The starting design was a 121-residue nanobody (VHH) directed against YybR, a putative HTH-type transcriptional regulator from Actinomycetes.

Target sequence, possibly a single domain: MLVLAALTESDYRFNALRRRVDGVSERMLAQTLQTLERDGLIVRTVLETIPPKVEYSLTPLGREVGSRLTDLIELIEGSMPAVLEARAEHDAR

Starting design: QVQLQESGGGLVQAGGSLRLSCAASRSISLTILTNWYRQPPGMQRELVATIWIDGVISYADSVKGRFTISRDRARNTVYLQMNSLKPEDTGVYYCNALFLNLRTGILAFYWGQGTQVTVSS

Computed backbone of the complex, before any changes:
């Protein structure tokens, strides 16, 4: 699951996003979010400072990118049965 | 990792045409969108045209009807056909693309080095 695709579902706080994106370390997620923010795909919003509460959300560009990534993921996942059938037919030769 | 190489710039008289190319060095990444920007002398970079992975295209008003963005997926190359060129089209043209690396999952923008376009009156 791509971080940007998860953000098309809703805004997320860091730990909620880490739980949604299985198998990502805190360090990897933090680096990914920093790159996405620098590239103008997400916004980091401080909701509260004590205790710190931070939320990540898509920019308009980030939403355009996220929508297309979600469509690509769904296409690939929907095509896996056909890919597996083609490989099985080939290997049966 | 990914490198973008612009080509096709040069000197042309007003009313002339040029075709710019932006070739990507790797085929294992998905190109989510490609932009052409230009930087006129002494001015800020401005967006000229965009092509998205699904084929949606947009243009700046100043170039609509004169410029055409297109793509050759087999060559990993995006083109900008520039017709009816005017002196105000003079500038350095940059391609800029958002790639998803399929091995690493990294999503990032990359810039080319730019190609000079000069339109003489």
């Amino acid at each position: 699951m791509l971080v940007l695709a998860a953000l098309t579902e809703s805004d997320y706080r860091f730990n909620a996003l880490r739980r949604r994106v299985d198998g990502v370390s805190e360090r990897m997620l933090a680096q990914t979010l920093q790159t996405l923010e620098r590239d103008g795909l997400i916004v980091r919003t401080v909701l509260e400072t004590i205790p710190p509460k931070v939320e990540y959300s898509l920019t308009p560009l980030g939403r355009e990118v996220g929508s297309r990534l979600t469509d690509l993921i769904e296409l690939i996942e929907g095509s896996m049965p056909a890919v597996l059938e083609a490989r099985a037919e080939h290997d049966a030769r | 990792q990914v490198q973008l190489q612009e080509s096709g710039g040069g000197l042309v008289q007003a009313g002339g045409s040029l075709r710019l190319s932006c070739a990507a060095s790797r085929s294992i990444s998905l190109t989510i969108l490609t932009n052409w920007y230009r930087q006129p002398p002494g001015m800020q970079r401005e967006l000229v045209a965009t092509i998205w992975i699904d084929g949606v295209i947009s243009y700046a008003d100043s170039v609509k009807g004169r410029f055409t963005i297109s793509r050759d997926r087999a060559r990993n190359t995006v083109y900008l056909q520039m017709n009816s060129l005017k002196p105000e089209d003079t500038g350095v043209y940059y391609c800029n693309a958002l790639f998803l690396n399929l091995r690493t999952g990294i999503l990032a923008f990359y810039w080319g080095q730019g190609t000079q376009v000069t339109v003489s009156s």

All structures and binding effects described here were computed, and none was measured. Residues are numbered sequentially along each chain, not by an antibody scheme.

The nanobody sat against a largely helical, hydrophobic surface. Its I32 (CDR1) packed against target V65 and L69, and its L98 (CDR3) against V65. From CDR2, W52 lay across target L61, E64, V65 and R68, while D54 formed a salt bridge with R68. In CDR3, F109 rested on target D39 and L61 and made a backbone hydrogen bond to D39. Each trial below modified the best design so far, called the reference.

## Trial 1: I28S+W52F+L107P

With I28S+W52F+L107P in place, predicted binding was far weaker than the reference's. Binder I28 had made no steady contact, but W52 had covered the target helix from L61 to R68, and L107 had grazed a patch including target L4, L36 and L41. The variant had no reliable pose. A smaller ring or a proline-constrained CDR3 may have been responsible.

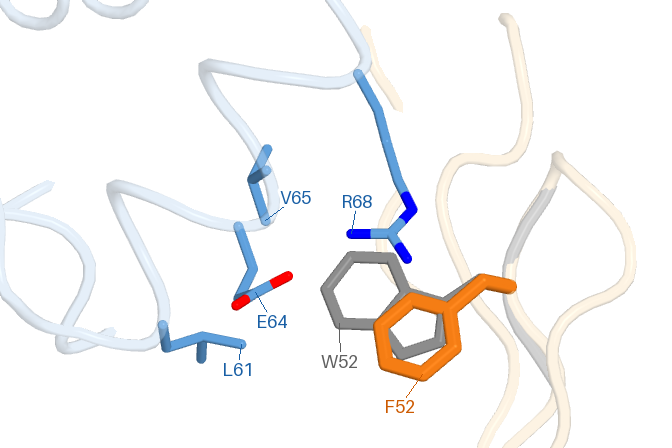
W52F overlaid on the earlier pose near target L61, E64, V65 and R68, with the old side chain gray, the new one orange and target residues blue. Only one of the repeated predictions is pictured each time, with dashes for its possible hydrogen bonds; the text follows the consensus of the predictions, so the two can differ.

## Trial 2: L33F

Introducing L33F was predicted to weaken binding greatly. This CDR1 leucine had only brushed target V65, and with phenylalanine the binder could not be placed confidently. The site may lack room for an aromatic ring.

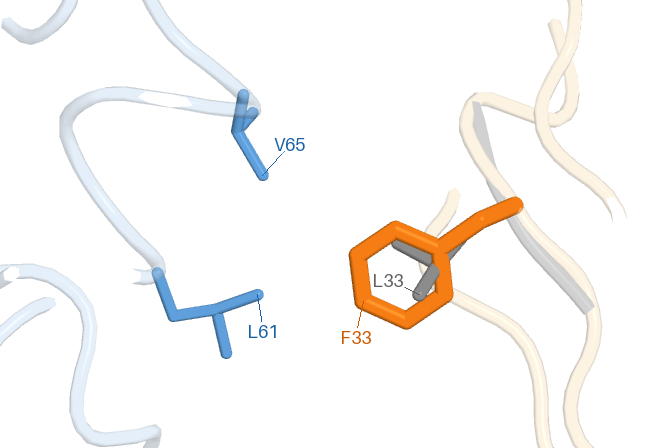
L33F overlaid on the earlier pose near target L61 and V65.

## Trial 3: A108Q

The A108Q variant was modelled as binding much less tightly than the reference. Binder A108, in CDR3, had lightly touched target D39, and the variant yielded no dependable pose. That marginal contact did not explain the loss.

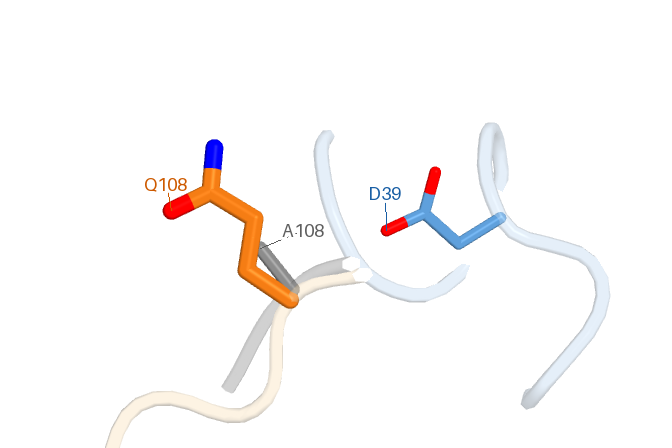
A108Q overlaid on the earlier pose near target D39.

## Trial 4: L30I

The L30I variant engaged the target more strongly than the reference in the prediction, and became the new reference. In CDR1, leucine had only skimmed target L72, whereas isoleucine packed against it. Branching closer to the backbone probably suited this hydrophobic contact, and the gain came despite loss of the hydrogen bond between binder F109 and target D39.

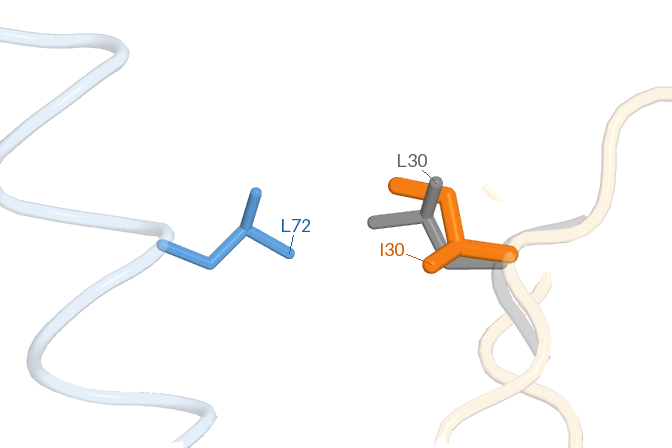
L30I beside target L72.

## Trial 5: T31A+T104L+G105S

For T31A+T104L+G105S, binding was expected to be stronger than the reference's, and all three changes were carried forward. Binder positions 31 (CDR1) and 104 (CDR3) made no steady contact before or after, while S105 gained a light touch on target L2. These contacts explained little. Replacing glycine may have steadied CDR3, but no change was tested alone.

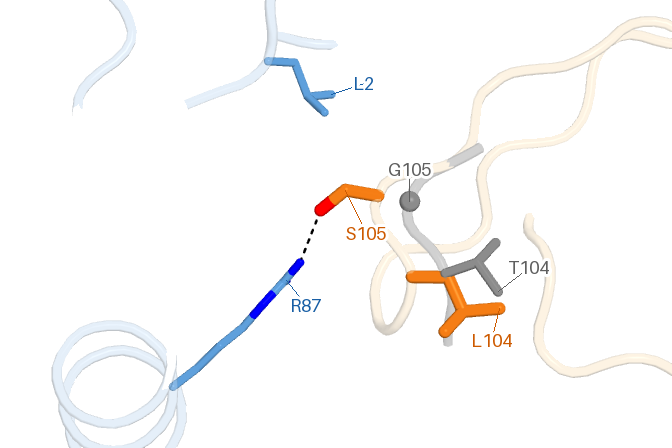
G105S and T104L with target L2 and R87.

## Trial 6: W52D

With W52D in place, computed engagement was far poorer than the reference's. The CDR2 tryptophan had spanned target L61, E64, V65 and R68, and no credible pose remained without it. Aspartate probably sacrificed that broad packing while bringing a negative charge near target E64.

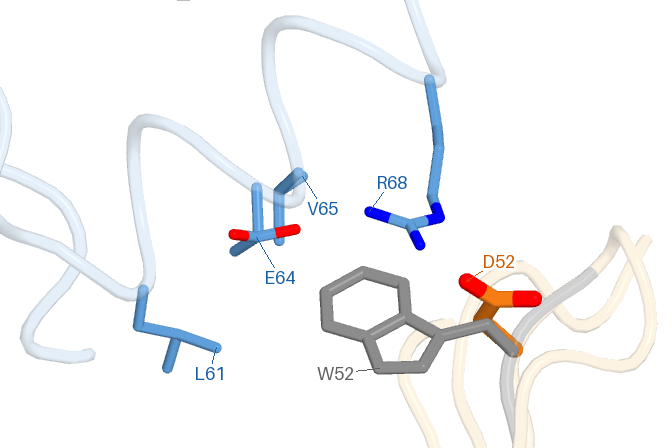
W52D overlaid on the earlier pose near target L61, E64, V65 and R68.

## Trial 7: I30L+S58T+S105L

Introducing I30L+S58T+S105L was predicted to weaken binding sharply. Binder I30 had packed against target L72, S58 (CDR2) had lacked a steady partner, and S105 had grazed target L2. The variant's placement was uncertain. Reversing the gain at position 30 plausibly contributed, although the starting design had held a pose with leucine there.

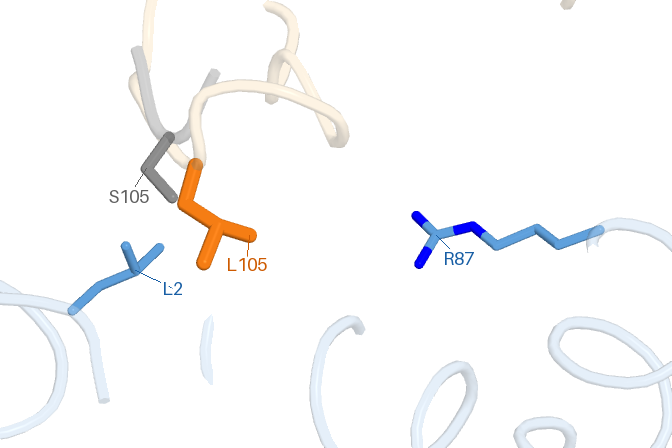
S105L with target L2 and R87.

## Trial 8: D54P+L102F+F109M

The D54P+L102F+F109M variant was modelled as binding far less tightly than the reference. Every change altered an interface residue: D54 had paired with target R68, L102 (CDR3) had contacted target I76, and F109 had rested on target D39 and L41. No reliable pose emerged. Proline cannot form the salt bridge, but its effect was inseparable from those of the CDR3 changes.

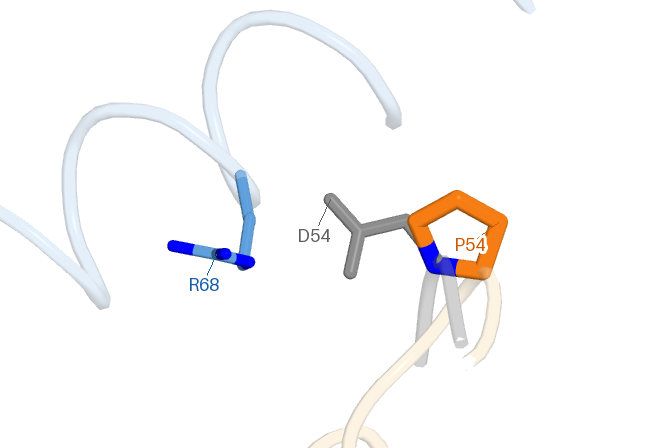
D54P overlaid on the earlier pose near target R68.

## Trial 9: L107I+A108Q

The L107I+A108Q variant engaged the target much less strongly than the reference in the prediction. Binder L107 had packed against target L69, while A108 had no steady contact, and the new contacts could not be assigned. Isoleucine's different branching may have fitted poorly, although A108Q had also been unfavorable alone in the starting design.

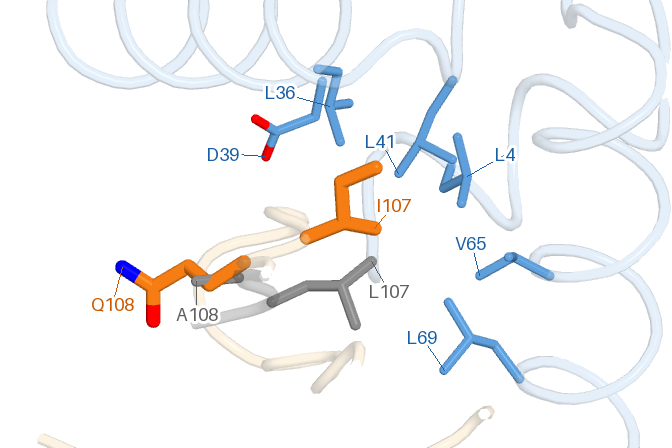
L107I and A108Q overlaid on the earlier pose near target L4, L36, D39, L41, V65 and L69.

## Trial 10: I28D+A108Q

For I28D+A108Q, binding was expected to be stronger than the reference's, and this variant became the reference. Position 28 in CDR1 still made no steady contact, while Q108 lightly touched target T35 and D39, polar neighbors suited to an amide. Elsewhere, binder L98, L100 and L107 gained packing against target L41, L2 and L4, respectively, suggesting that CDR3 had settled more closely. Because A108Q had appeared in two unfavorable variants, its effect may depend on the surrounding sequence, and neither change could be credited alone.

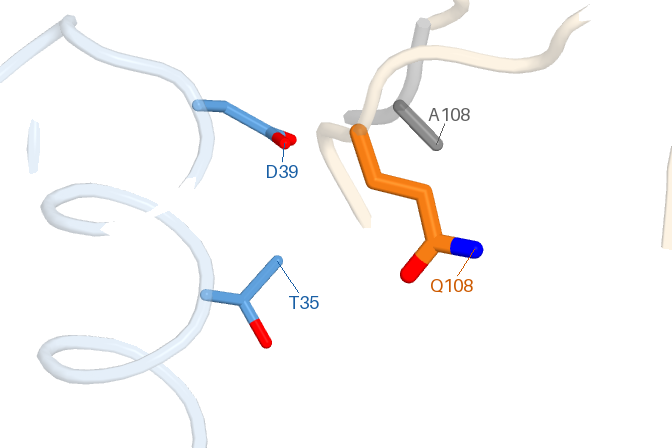
A108Q beside target T35 and D39.

## Trial 11: S105R+L107V+F109L

With S105R+L107V+F109L in place, predicted engagement fell far below the reference's. Binder S105 had brushed target L2, and L107 had packed against target L4. Binder F109 had lain on target D39 and L41, its backbone hydrogen bond to D39 again present. The variant lacked a trustworthy pose, perhaps because two packing residues shrank while a charge arrived near a hydrophobic patch.

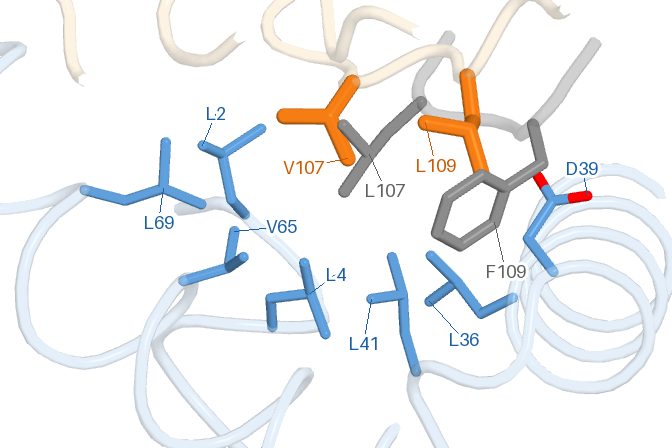
L107V and F109L with target L2, L4, L36, D39, L41, V65 and L69.

## Trial 12: L98F

Introducing L98F was predicted to weaken binding greatly. This CDR3 leucine had fitted against target L41 and V65, and the variant could not be positioned with confidence. Since phenylalanine is also hydrophobic, its size or shape was the likelier problem.

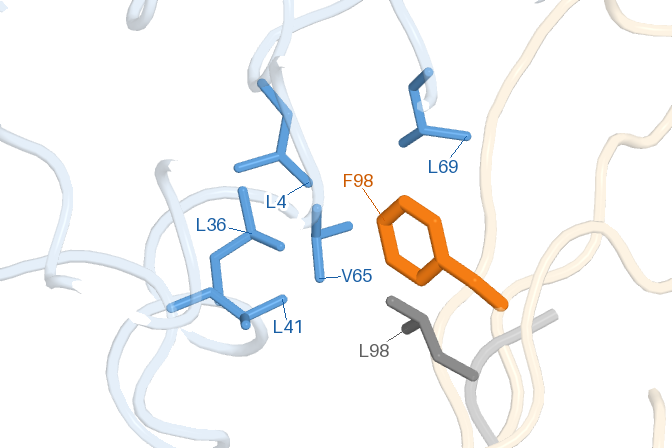
L98F with target L4, L36, L41, V65 and L69.

## Trial 13: I30L+L107P+F109I

The I30L+L107P+F109I variant was modelled as binding much less tightly than the reference. Binder I30 had contacted target L72, L107 target L4, and F109 target D39 and L41. No dependable pose was found. Besides the reversal at position 30 and the lost aromatic ring, proline may have distorted the backbone near the hydrogen bond to target D39.

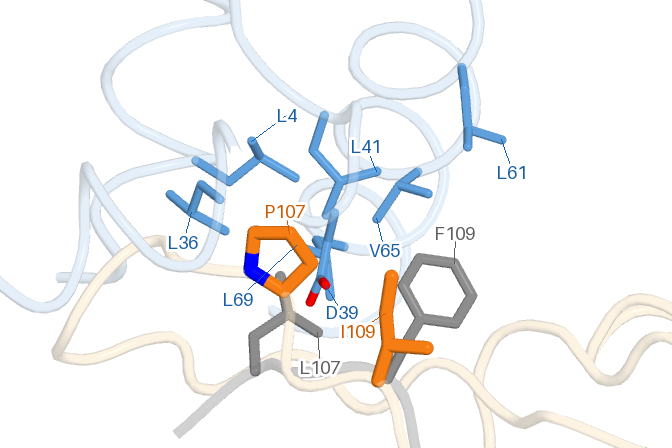
F109I and L107P overlaid on the earlier pose near target L4, L36, D39, L41, L61, V65 and L69.

## Trial 14: I32L+S105M

The I32L+S105M variant engaged the target far less strongly than the reference in the prediction. Binder I32 had packed against target L69, whereas L32 only skimmed target V65, L69 and L72. Position 105 exchanged a light touch on target L2 for packing against I73, and binder L102 gained contact with target I76. However, binder I53, L98 and L100 lost their packing against target R68, L41 and L2, respectively. The new contacts apparently did not compensate for this loosening.

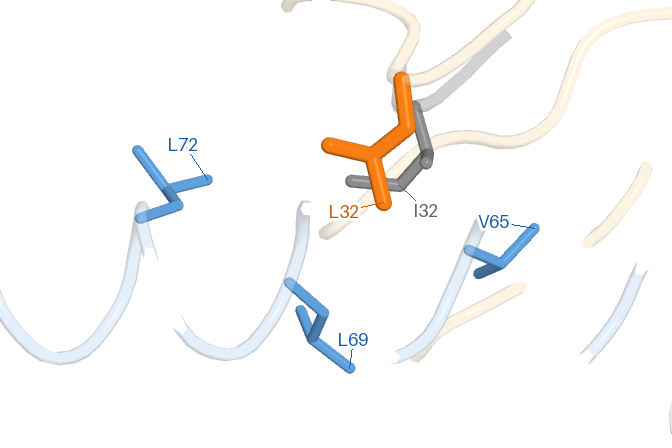
I32L with target V65, L69 and L72.

## Trial 15: I32L+I53L

For I32L+I53L, binding was expected to be far weaker than the reference's. Binder I32 had rested on target L69, and I53 (CDR2) on target R68. The variant had no reliable placement. Both changes preserved size and hydrophobicity, suggesting that branching mattered at one or both sites.

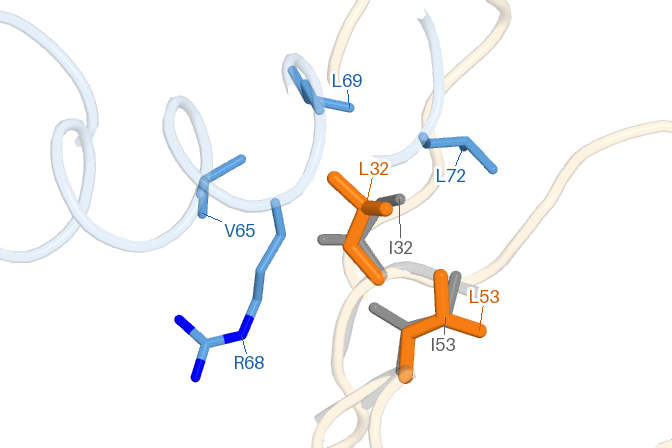
I32L and I53L overlaid on the earlier pose near target V65, R68, L69 and L72.

## Trial 16: D28S+W52F+L107A

With D28S+W52F+L107A in place, computed engagement was much poorer than the reference's. Binder D28 had no steady partner, but W52 had covered target L61, E64, V65 and R68, and L107 had met target L4. No convincing pose was obtained, plausibly because the smaller side chains at 52 and 107 buried less surface.

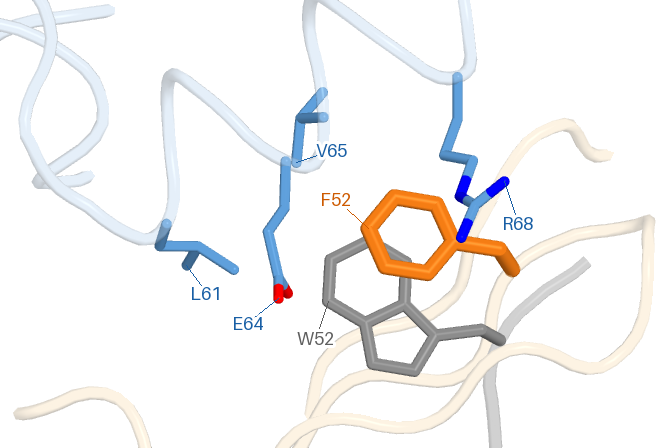
W52F with target L61, E64, V65 and R68.

## Final design and target preferences

The best design came from trial 10 and carried I28D+L30I+T31A+T104L+G105S+A108Q. It was predicted to bind far better than the starting design, with moderate confidence in its modelled interface.

Final sequence: QVQLQESGGGLVQAGGSLRLSCAASRSDSIAILTNWYRQPPGMQRELVATIWIDGVISYADSVKGRFTISRDRARNTVYLQMNSLKPEDTGVYYCNALFLNLRLSILQFYWGQGTQVTVSS

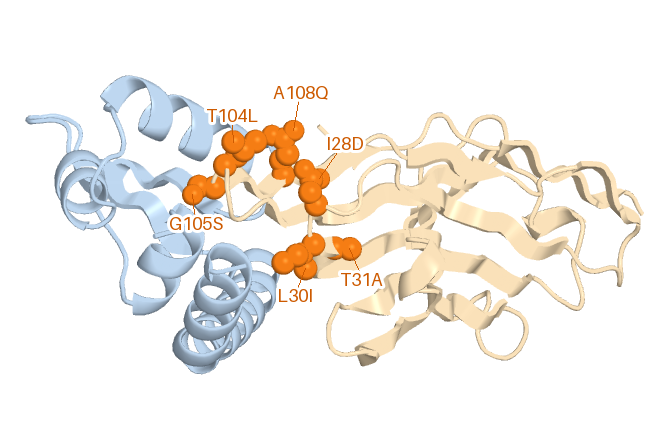
The final complex, with the target pale blue, the binder pale orange and side chains differing from the start as orange spheres.

The predictions favored closely fitted aliphatic side chains over the target's leucine-rich surface: binder I30 and I32 against target L72 and L69, L98 against target L41 and V65, and L100 and L107 against target L2 and L4. They also favored a broad tryptophan at 52 across the target helix, with isoleucine at 53 and a salt-bridging aspartate at 54 meeting target R68. Phenylalanine at 109 supplied packing against target D39 and L41, along with a backbone hydrogen bond to D39.

Single changes argued against phenylalanine at binder positions 33 and 98, and against aspartate at 52. Combined changes suggested, less directly, avoiding leucine at 32 and any replacement of L107 or F109, while glutamine at 108 was favored only alongside D28. Hydrophobicity alone appeared insufficient, since even exchanging leucine for isoleucine altered predicted binding.